# Fitting a helical minibinder to a receiver domain

A phenylalanine stands out on a helix of our target, a response regulator receiver domain-containing protein from Variovorax. Its ring lies at one end of a leucine-rich hydrophobic patch bordered by acidic residues.

Target sequence: MAALSYSATGVRPDNDPLGRDKPMDRTLLPTTMTRIYLIEDNPLIATTLTDGLQEFSECDVIGTAATSTEAIDWLKANPGAWDAAVIDVFLAEGNGLTVAQYLKDNKSPAQRTVVLMNYATSEVREGALSAGVDAVFDKSLQLEAFYDFCAALNITPRR

Starting binder, 63 residues: QQQQQQQEAQQAAKKFKAADGSAEEDARMMEELKEKFKDDDEALEAILLVYMMKRIKRKRKKK

Here is the predicted structure of the unmutated complex.
């Protein structure tokens, strides 16, 4: 992913690298939005989550999948295109845990997996954590915590 | 049948999302939508999500 990122080059095109009258500290660069791949079979929910992720978390949903097969196909084709996958375990076709297990074996350590689902019982949470996901959130009880988790994936503060 | 009901739920959720109501009006509208779609778990899930997002947005706007 991005081997020659803006920060990796050390290029400071228009600012004094030593002064504070032009803020060229790496913390003052334009923020980069975390790229979310969203696996959710309800298109209204997918749209609503997309809007909330942008508004509350400053994350960009770069793709969606409605089935586990679509998700795995996309993830195989786009291994460096995303920063976090948001997975609903209960899909009309397929099982979101299959996607989580695929990612456990195939993602880079920098990539995150998050389950967001209704009825996240302790048994389901244990299954997701055993599949290597980084966090599990209940859509109705923990939606704000989910958005806060995703916002924290942006290591650069946003205004 | 199912496609038609999904379109009705999508339209209702879109309308609810766009409504610029108070917390009381949103709660009232949520109760109406819960009754209207009481037998459609997928519709209720989507509508509840919109309601929760409106609450988060309101909470965060007063800082």
């Amino acid at each position: 992913m991005a081997a020659l990122s803006y920060s990796a080059t050390g290029v400071r095109p228009d600012n004094d690298p030593l002064g504070r009258d032009k803020p060229m500290d790496r913390t003052l660069l334009p923020t980069t939005m975390t790229r979310i791949y969203l696996i959710e079979d309800n298109p209204l929910i997918a749209t609503t989550l997309t809007d909330g992720l942008q508004e509350f978390s400053e994350c960009d949903v770069i793709g969606t999948a409605a089935t586990s097969t679509e998700a795995i196909d996309w993830l195989k084709a786009n291994p460096g295109a995303w920063d976090a996958a948001v997975i609903d375990v209960f899909l009309a076709e397929g099982n979101g845990l299959t996607v989580a297990q695929y990612l456990k074996d195939n993602k880079s350590p920098a990539q995150r997996t998050v389950v967001l689902m209704n009825y996240a019982t302790s048994e389901v949470r244990e299954g997701a954590l055993s599949a290597g996901v980084d966090a599990v959130f209940d859509k109705s009880l923990q939606l704000e915590a989910f958005y806060d988790f995703c916002a924290a994936l942006n290591i650069t503060p946003r205004r | 049948q199912q496609q038609q009901q999904q379109q009705e739920a999508q339209q209702a959720a879109k309308k609810f999302k766009a409504a610029d109501g108070s917390a009381e009006e949103d709660a009232r509208m949520m109760e109406e939508l819960k009754e209207k779609f009481k037998d459609d778990d997928e519709a209720l899930e989507a509508i509840l999500l919109v309601y929760m997002m409106k609450r988060i947005k309101r909470k965060r706007k007063k800082k």

The binder lays its third helix across the patch, from target Leu44 and Ile45 to that phenylalanine, Phe56, while its first helix meets target Leu44 and Asp51. All structures and binding changes here come from computation, and none has been checked by measurement. Each candidate is made from, and compared with, the best design so far, called the parent.

## 1. A46L

A46L is predicted to strengthen binding. On the binder's third helix, Leu46 rests against target Leu44 and Ile45, as alanine does, and binder Leu48 gains a contact with target Ser140. The larger side chain probably covers the hydrophobic pair more fully. This candidate becomes the parent.

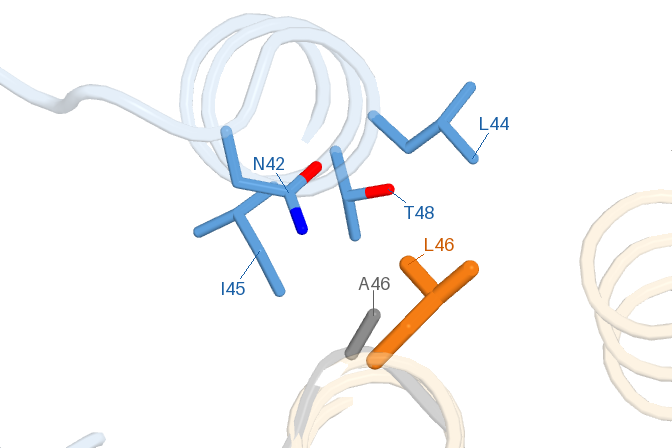
A46L beside target Asn42, Leu44, Ile45 and Thr48, with the old side chain gray, the new one orange and target residues blue. Here and below, any dashes link polar atoms that lie close in one sampled model; only those that persist from model to model count as bonds in the text.

## 2. I56L

With I56L, predicted affinity falls. Binder Ile56, late in the third helix, nestles among target Phe56, Leu143, Glu144 and Tyr147, and leucine keeps all of these except Leu143. The two side chains are isomers, so shape is the likely cause. Ile56 stays.

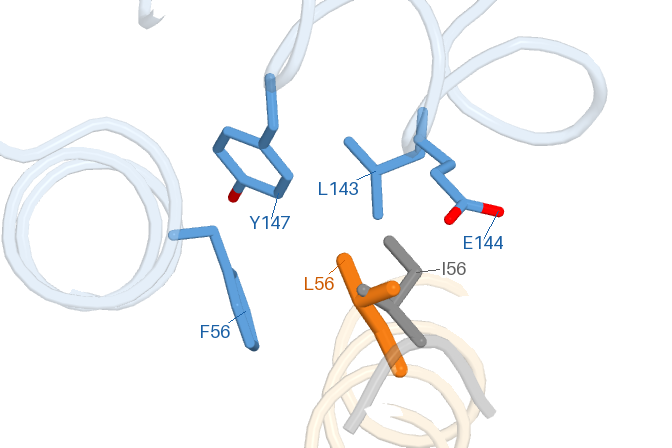
I56L among target Phe56, Leu143, Glu144 and Tyr147.

## 3. L46Q

L46Q is predicted to weaken binding. Glutamine still reaches target Leu44 and Ile45, but these nonpolar side chains presumably offer its amide little in return for lost hydrogen bonds to water. The parent keeps Leu46.

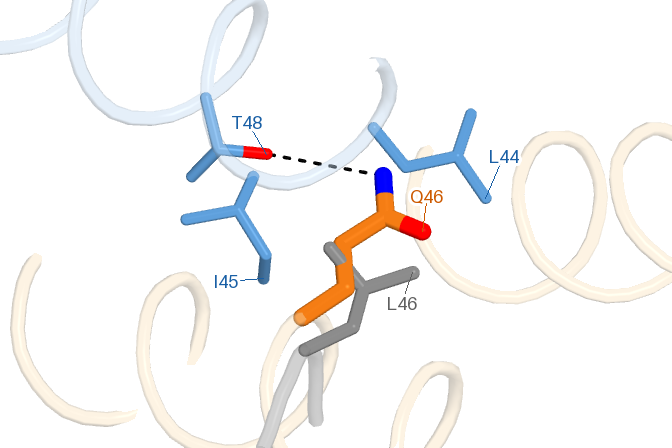
L46Q next to target Leu44, Ile45 and Thr48.

## 4. I56V/K59E

The pair I56V/K59E is predicted to diminish binding and is dropped. The binder sits differently, and neither new residue holds a steady contact. Valine gives up isoleucine's packing around target Phe56, while glutamate replaces a lysine that forms a salt bridge with target Glu144. Lost bulk, reversed charge or both could be responsible.

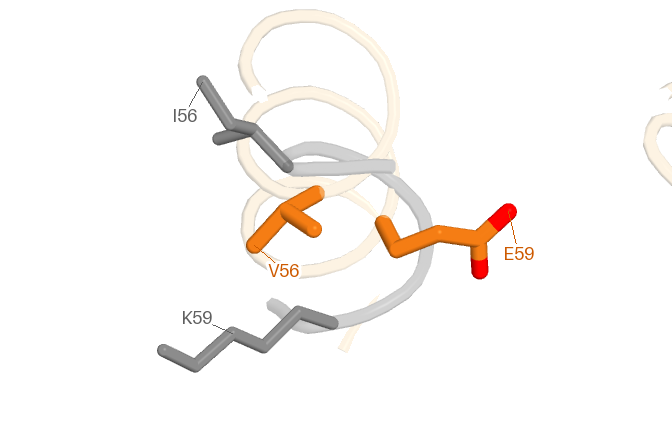
I56V/K59E, with the old binder overlaid on the new pose and no target residue near enough to draw.

## 5. K59Q

Predicted affinity falls with K59Q. Neutral glutamine loses the packing and salt bridge that binder Lys59 makes with target Glu144, and the pose changes. Simply removing the positive charge appears costly, which suggests that this ion pair helps position the helix. Lys59 is retained.

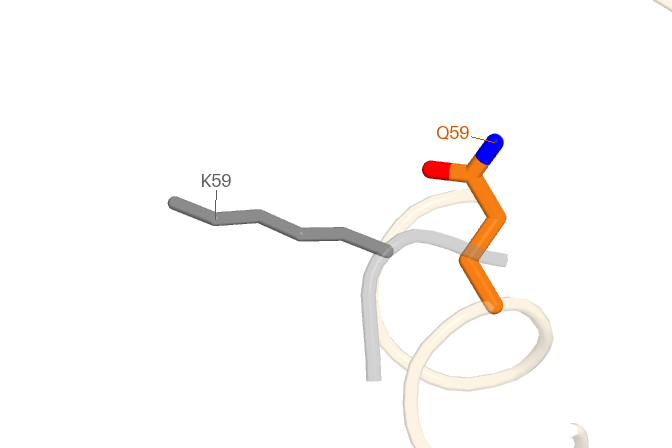
K59Q, with the old binder superimposed on the new pose and no target residue in drawing range.

## 6. L46K/I56A/K57R

L46K/I56A/K57R is predicted to weaken binding greatly and is discarded. The binder cannot be placed reliably, so its new contacts are unknown. In the parent, Leu46 and Ile56 cover opposite ends of the hydrophobic patch, and Lys57 pairs with target Glu55. Adding a charge at one end while trimming the other is a plausible cause, though no single mutation can be blamed.

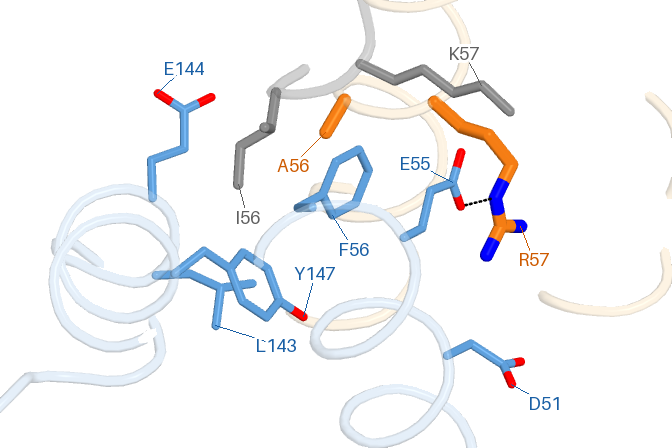
I56A and K57R with target Asp51, Glu55, Phe56, Leu143, Glu144 and Tyr147.

## 7. I56A

On its own, I56A is predicted to diminish binding. Alanine keeps none of isoleucine's contacts with target Phe56, Leu143, Glu144 and Tyr147, and the binder shifts. Together with the leucine result, this suggests that the spot needs both the bulk and the shape of isoleucine. The parent is unchanged.

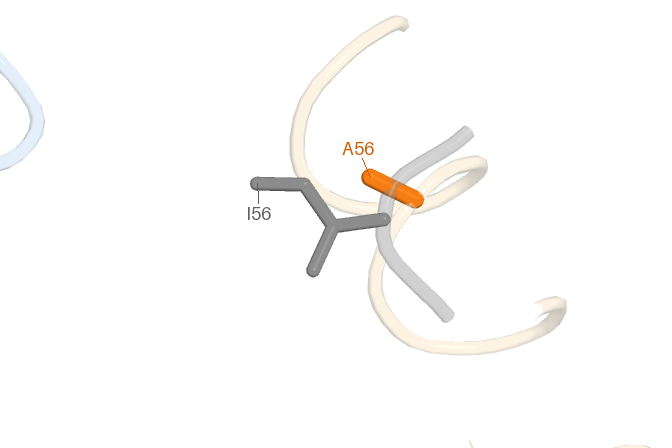
I56A, with the old binder laid over the new pose and no target residue close enough to show.

## 8. K17N/L49K/M52W

K17N/L49K/M52W lowers predicted affinity and is set aside. In the parent, binder Leu49 lies against target Ile45, Thr48, Leu49 and Leu143. In the altered pose, lysine instead touches target Ser140 and Leu143 and hydrogen-bonds to the Ser140 backbone. Binder Asn17, on the first helix, loses the salt bridge to target Asp51, and Trp52 lacks even methionine's faint contacts. A charge in the middle of the hydrophobic face is a reasonable suspect, but its effect is not isolated.

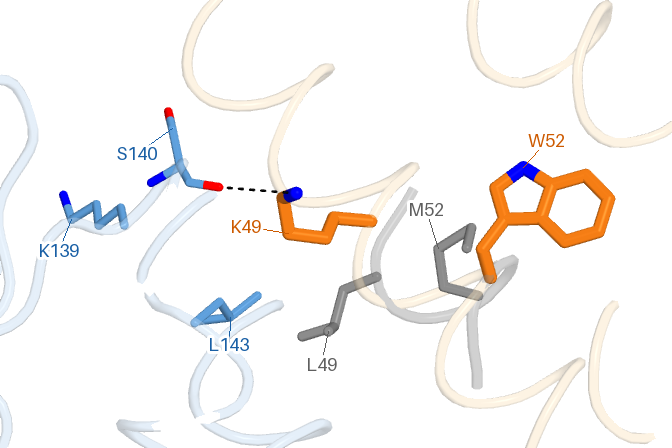
L49K and M52W near target Lys139, Ser140 and Leu143, with the old binder overlaid on the new pose.

## 9. M52L/K57R

M52L/K57R is predicted to boost binding. Where binder Met52 only grazes target Ser140 and Leu143, leucine settles against both. Binder Arg57 preserves the salt bridge to target Glu55 and the contact with Phe56. Elsewhere, binder Glu45 no longer sits close to the like charge of target Asp88, and binder Leu48 leaves target Ser140.

Snugger packing at position 52 may explain the gain, although arginine could contribute. Both mutations pass into the new parent.

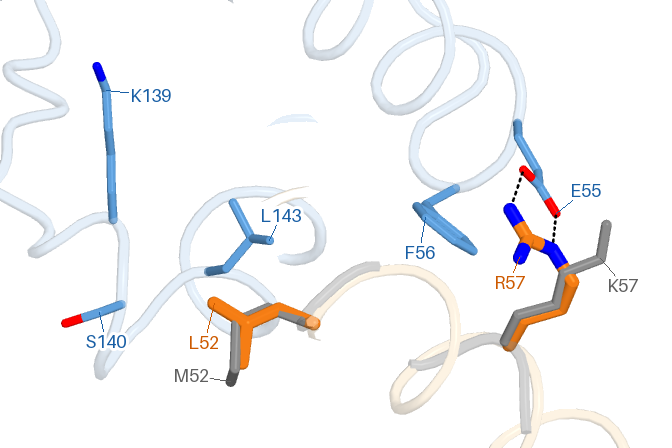
M52L/K57R with target Glu55, Phe56, Lys139, Ser140 and Leu143.

## 10. A9L/E42K/M53Q

Predicted affinity rises with A9L/E42K/M53Q. On the binder's first helix, Leu9 reaches target Leu44, which alanine does not. Early in its third helix, Lys42 forms a salt bridge with target Asp41, where glutamate only brushes target Asn42. Binder Gln53 keeps methionine's contact with target Phe56 and trades Thr48 for packing and a hydrogen bond with Tyr147.

Meanwhile, binder Lys17 switches from target Asp51 to Thr48, and binder Glu45 is again near target Asp88. Any of the new interactions could help, and all three mutations are carried forward.

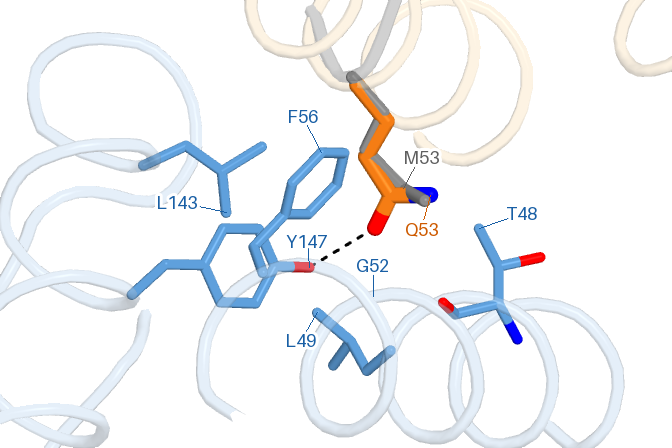
M53Q amid target Thr48, Leu49, Gly52, Phe56, Leu143 and Tyr147.

## 11. Q10F/E45L/L52Y

Q10F/E45L/L52Y is predicted to weaken binding, so the parent stands. Replacing binder Glu45 removes a negative charge near target Glu40 and Asp88, but sacrifices the salt bridge to Lys139, the hydrogen bond to Asn118 and contact with Ile45. Binder Tyr52 only skims target Ser140 and Leu143, while binder Phe10 meets target Leu44 as glutamine does. The combined losses seem to outweigh any relief from repulsion.

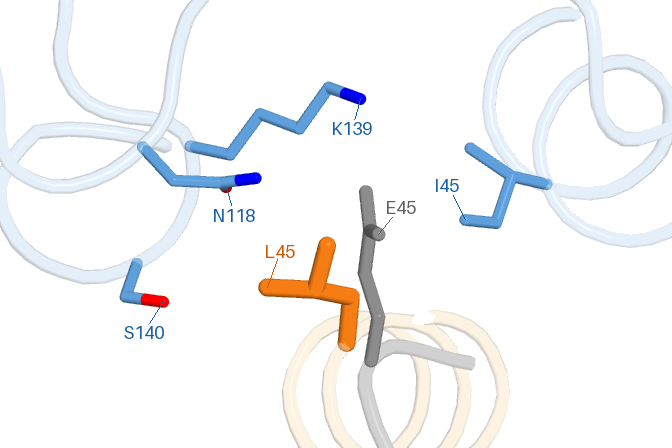
E45L beside target Ile45, Asn118, Lys139 and Ser140.

## 12. K36M/K61Q

K36M/K61Q leaves predicted affinity about the same. Binder positions 36, in the second helix, and 61, at the end of the third, have no lasting contact with the target before or after, which probably explains the indifference. Neither mutation is kept.

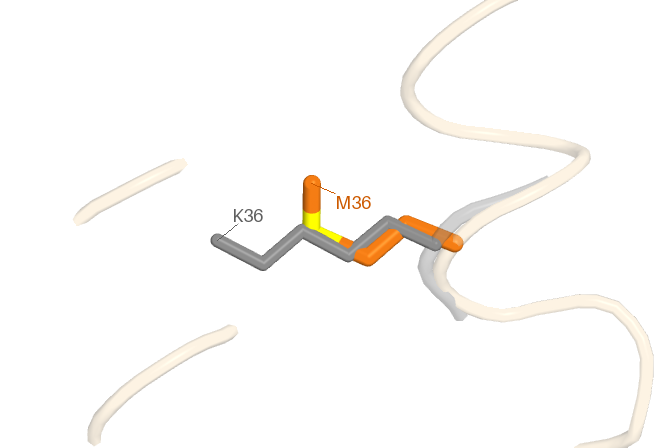
K36M, with no target residue near enough to draw.

## 13. Q10A/A12N/Q53A

Predicted binding is essentially unchanged by Q10A/A12N/Q53A. Binder Ala10 still touches target Leu44, and position 12 stays off the interface. Binder Ala53 retains target Phe56 but loses Tyr147, hydrogen bond included. Elsewhere, binder Leu49 slips from target Thr48 and Leu49, while binder Glu45 adds packing against target Lys139. The hydrogen bond therefore looks dispensable, at least in this combination. The parent remains.

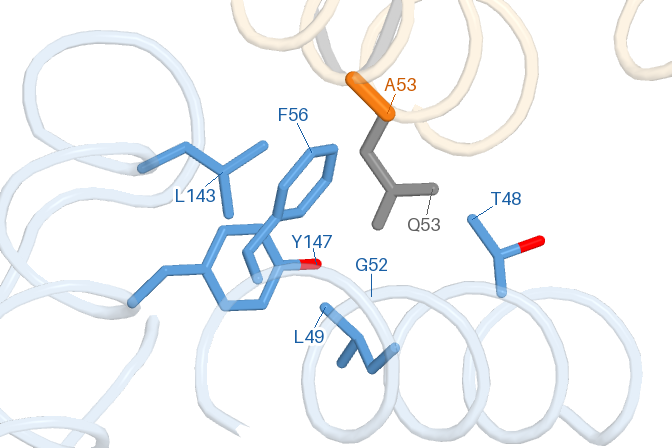
Q53A with target Thr48, Leu49, Gly52, Phe56, Leu143 and Tyr147.

## 14. R55E/K59R

With R55E/K59R, predicted affinity holds roughly level. Binder position 55, on the third helix, makes no steady contact with either charge, and Arg59 maintains lysine's salt bridge to target Glu144. Set beside K59Q, this suggests that position 59 needs a positive charge and accepts either basic residue. The candidate is not adopted.

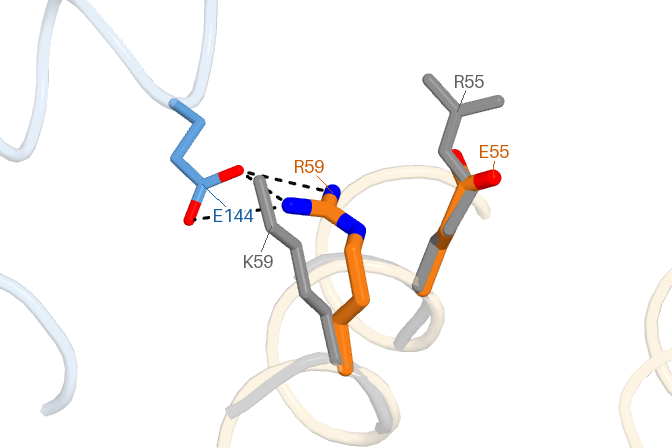
R55E/K59R with target Glu144.

## 15. E45Q/L46I/R57Q

E45Q/L46I/R57Q is predicted to diminish binding sharply and is rejected. Binder Gln45 keeps the hydrogen bond to target Asn118 but loses the salt bridge to Lys139 and its packing. Binder Gln57 reduces the salt bridge with target Glu55 to a hydrogen bond. Binder Ile46 has the same partners as leucine, while binder Leu52 loses target Leu143.

Giving up both ion pairs may account for the drop, even though binder Lys17 regains target Asp51. Isoleucine's different branching could also play a part.

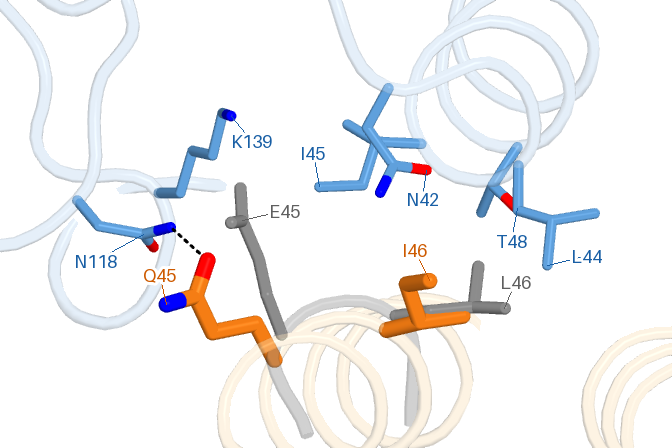
E45Q and L46I near target Asn42, Leu44, Ile45, Thr48, Asn118 and Lys139.

## 16. Q5H

Q5H makes little difference to predicted affinity. Near the start of the binder's first helix, neither glutamine nor histidine engages the target steadily. The parent keeps Gln5.

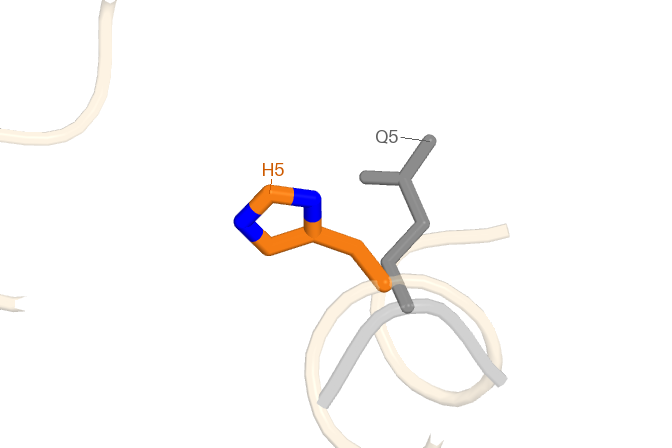
Q5H, with no target residue within drawing distance.

## 17. Q6V/L49E/R60N

Predicted affinity falls with Q6V/L49E/R60N. Binder Arg60 forms salt bridges with target Glu144 and Asp148 and hydrogen-bonds to the Phe56 backbone, whereas the shorter asparagine merely grazes Phe56. Binder Glu49 gains a hydrogen bond to the backbone of target Leu49, but loses Leu143 and brings a charge into nonpolar surroundings. Binder Val6 loses a faint contact with target Leu44, and packing by binder Gln53 and Ile56 thins. Positions 49 and 60 are the likeliest causes, and the candidate is dropped.

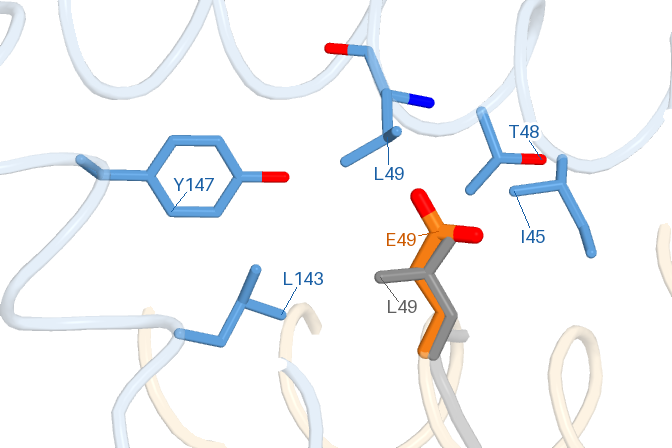
L49E among target Ile45, Thr48, Leu49, Leu143 and Tyr147.

## What this target wants

The best design is candidate 10, which carries A9L/E42K/A46L/M52L/M53Q/K57R. It is predicted to bind far more strongly than the starting design, and its interface is modelled with confidence.

Final sequence: QQQQQQQELQQAAKKFKAADGSAEEDARMMEELKEKFKDDDKALELILLVYLQKRIRRKRKKK

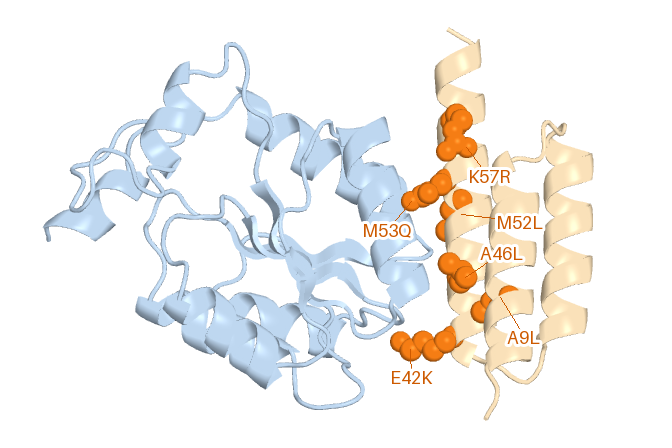
The final complex, with the target pale blue, the binder pale orange and side chains that differ from the start as orange spheres.

The predictions favor an aliphatic face on the binder's third helix: Leu46 against target Leu44 and Ile45, binder Leu49 at the center, Leu52 against target Ser140 and Leu143, and Ile56 beside target Phe56 and Tyr147. Single mutations support positions 46 and 56. The evidence for the others, and for first-helix Leu9 against target Leu44, comes from combinations.

Around this face, they favor complementary charges. Basic residues at binder positions 42, 57, 59 and 60 meet target Asp41, Glu55, Glu144 and Asp148, and binder Glu45 meets target Lys139. Of these, only position 59 is tested alone. Binder positions 5, 10, 12, 36, 53, 55 and 61 appear more tolerant.

The predictions argue against shrinking or reshaping binder Ile56, making position 46 polar and removing the positive charge at 59. More tentatively, they disfavor a charge at 49, a bulky aromatic at 52 and neutral replacements at 45, 57 and 60.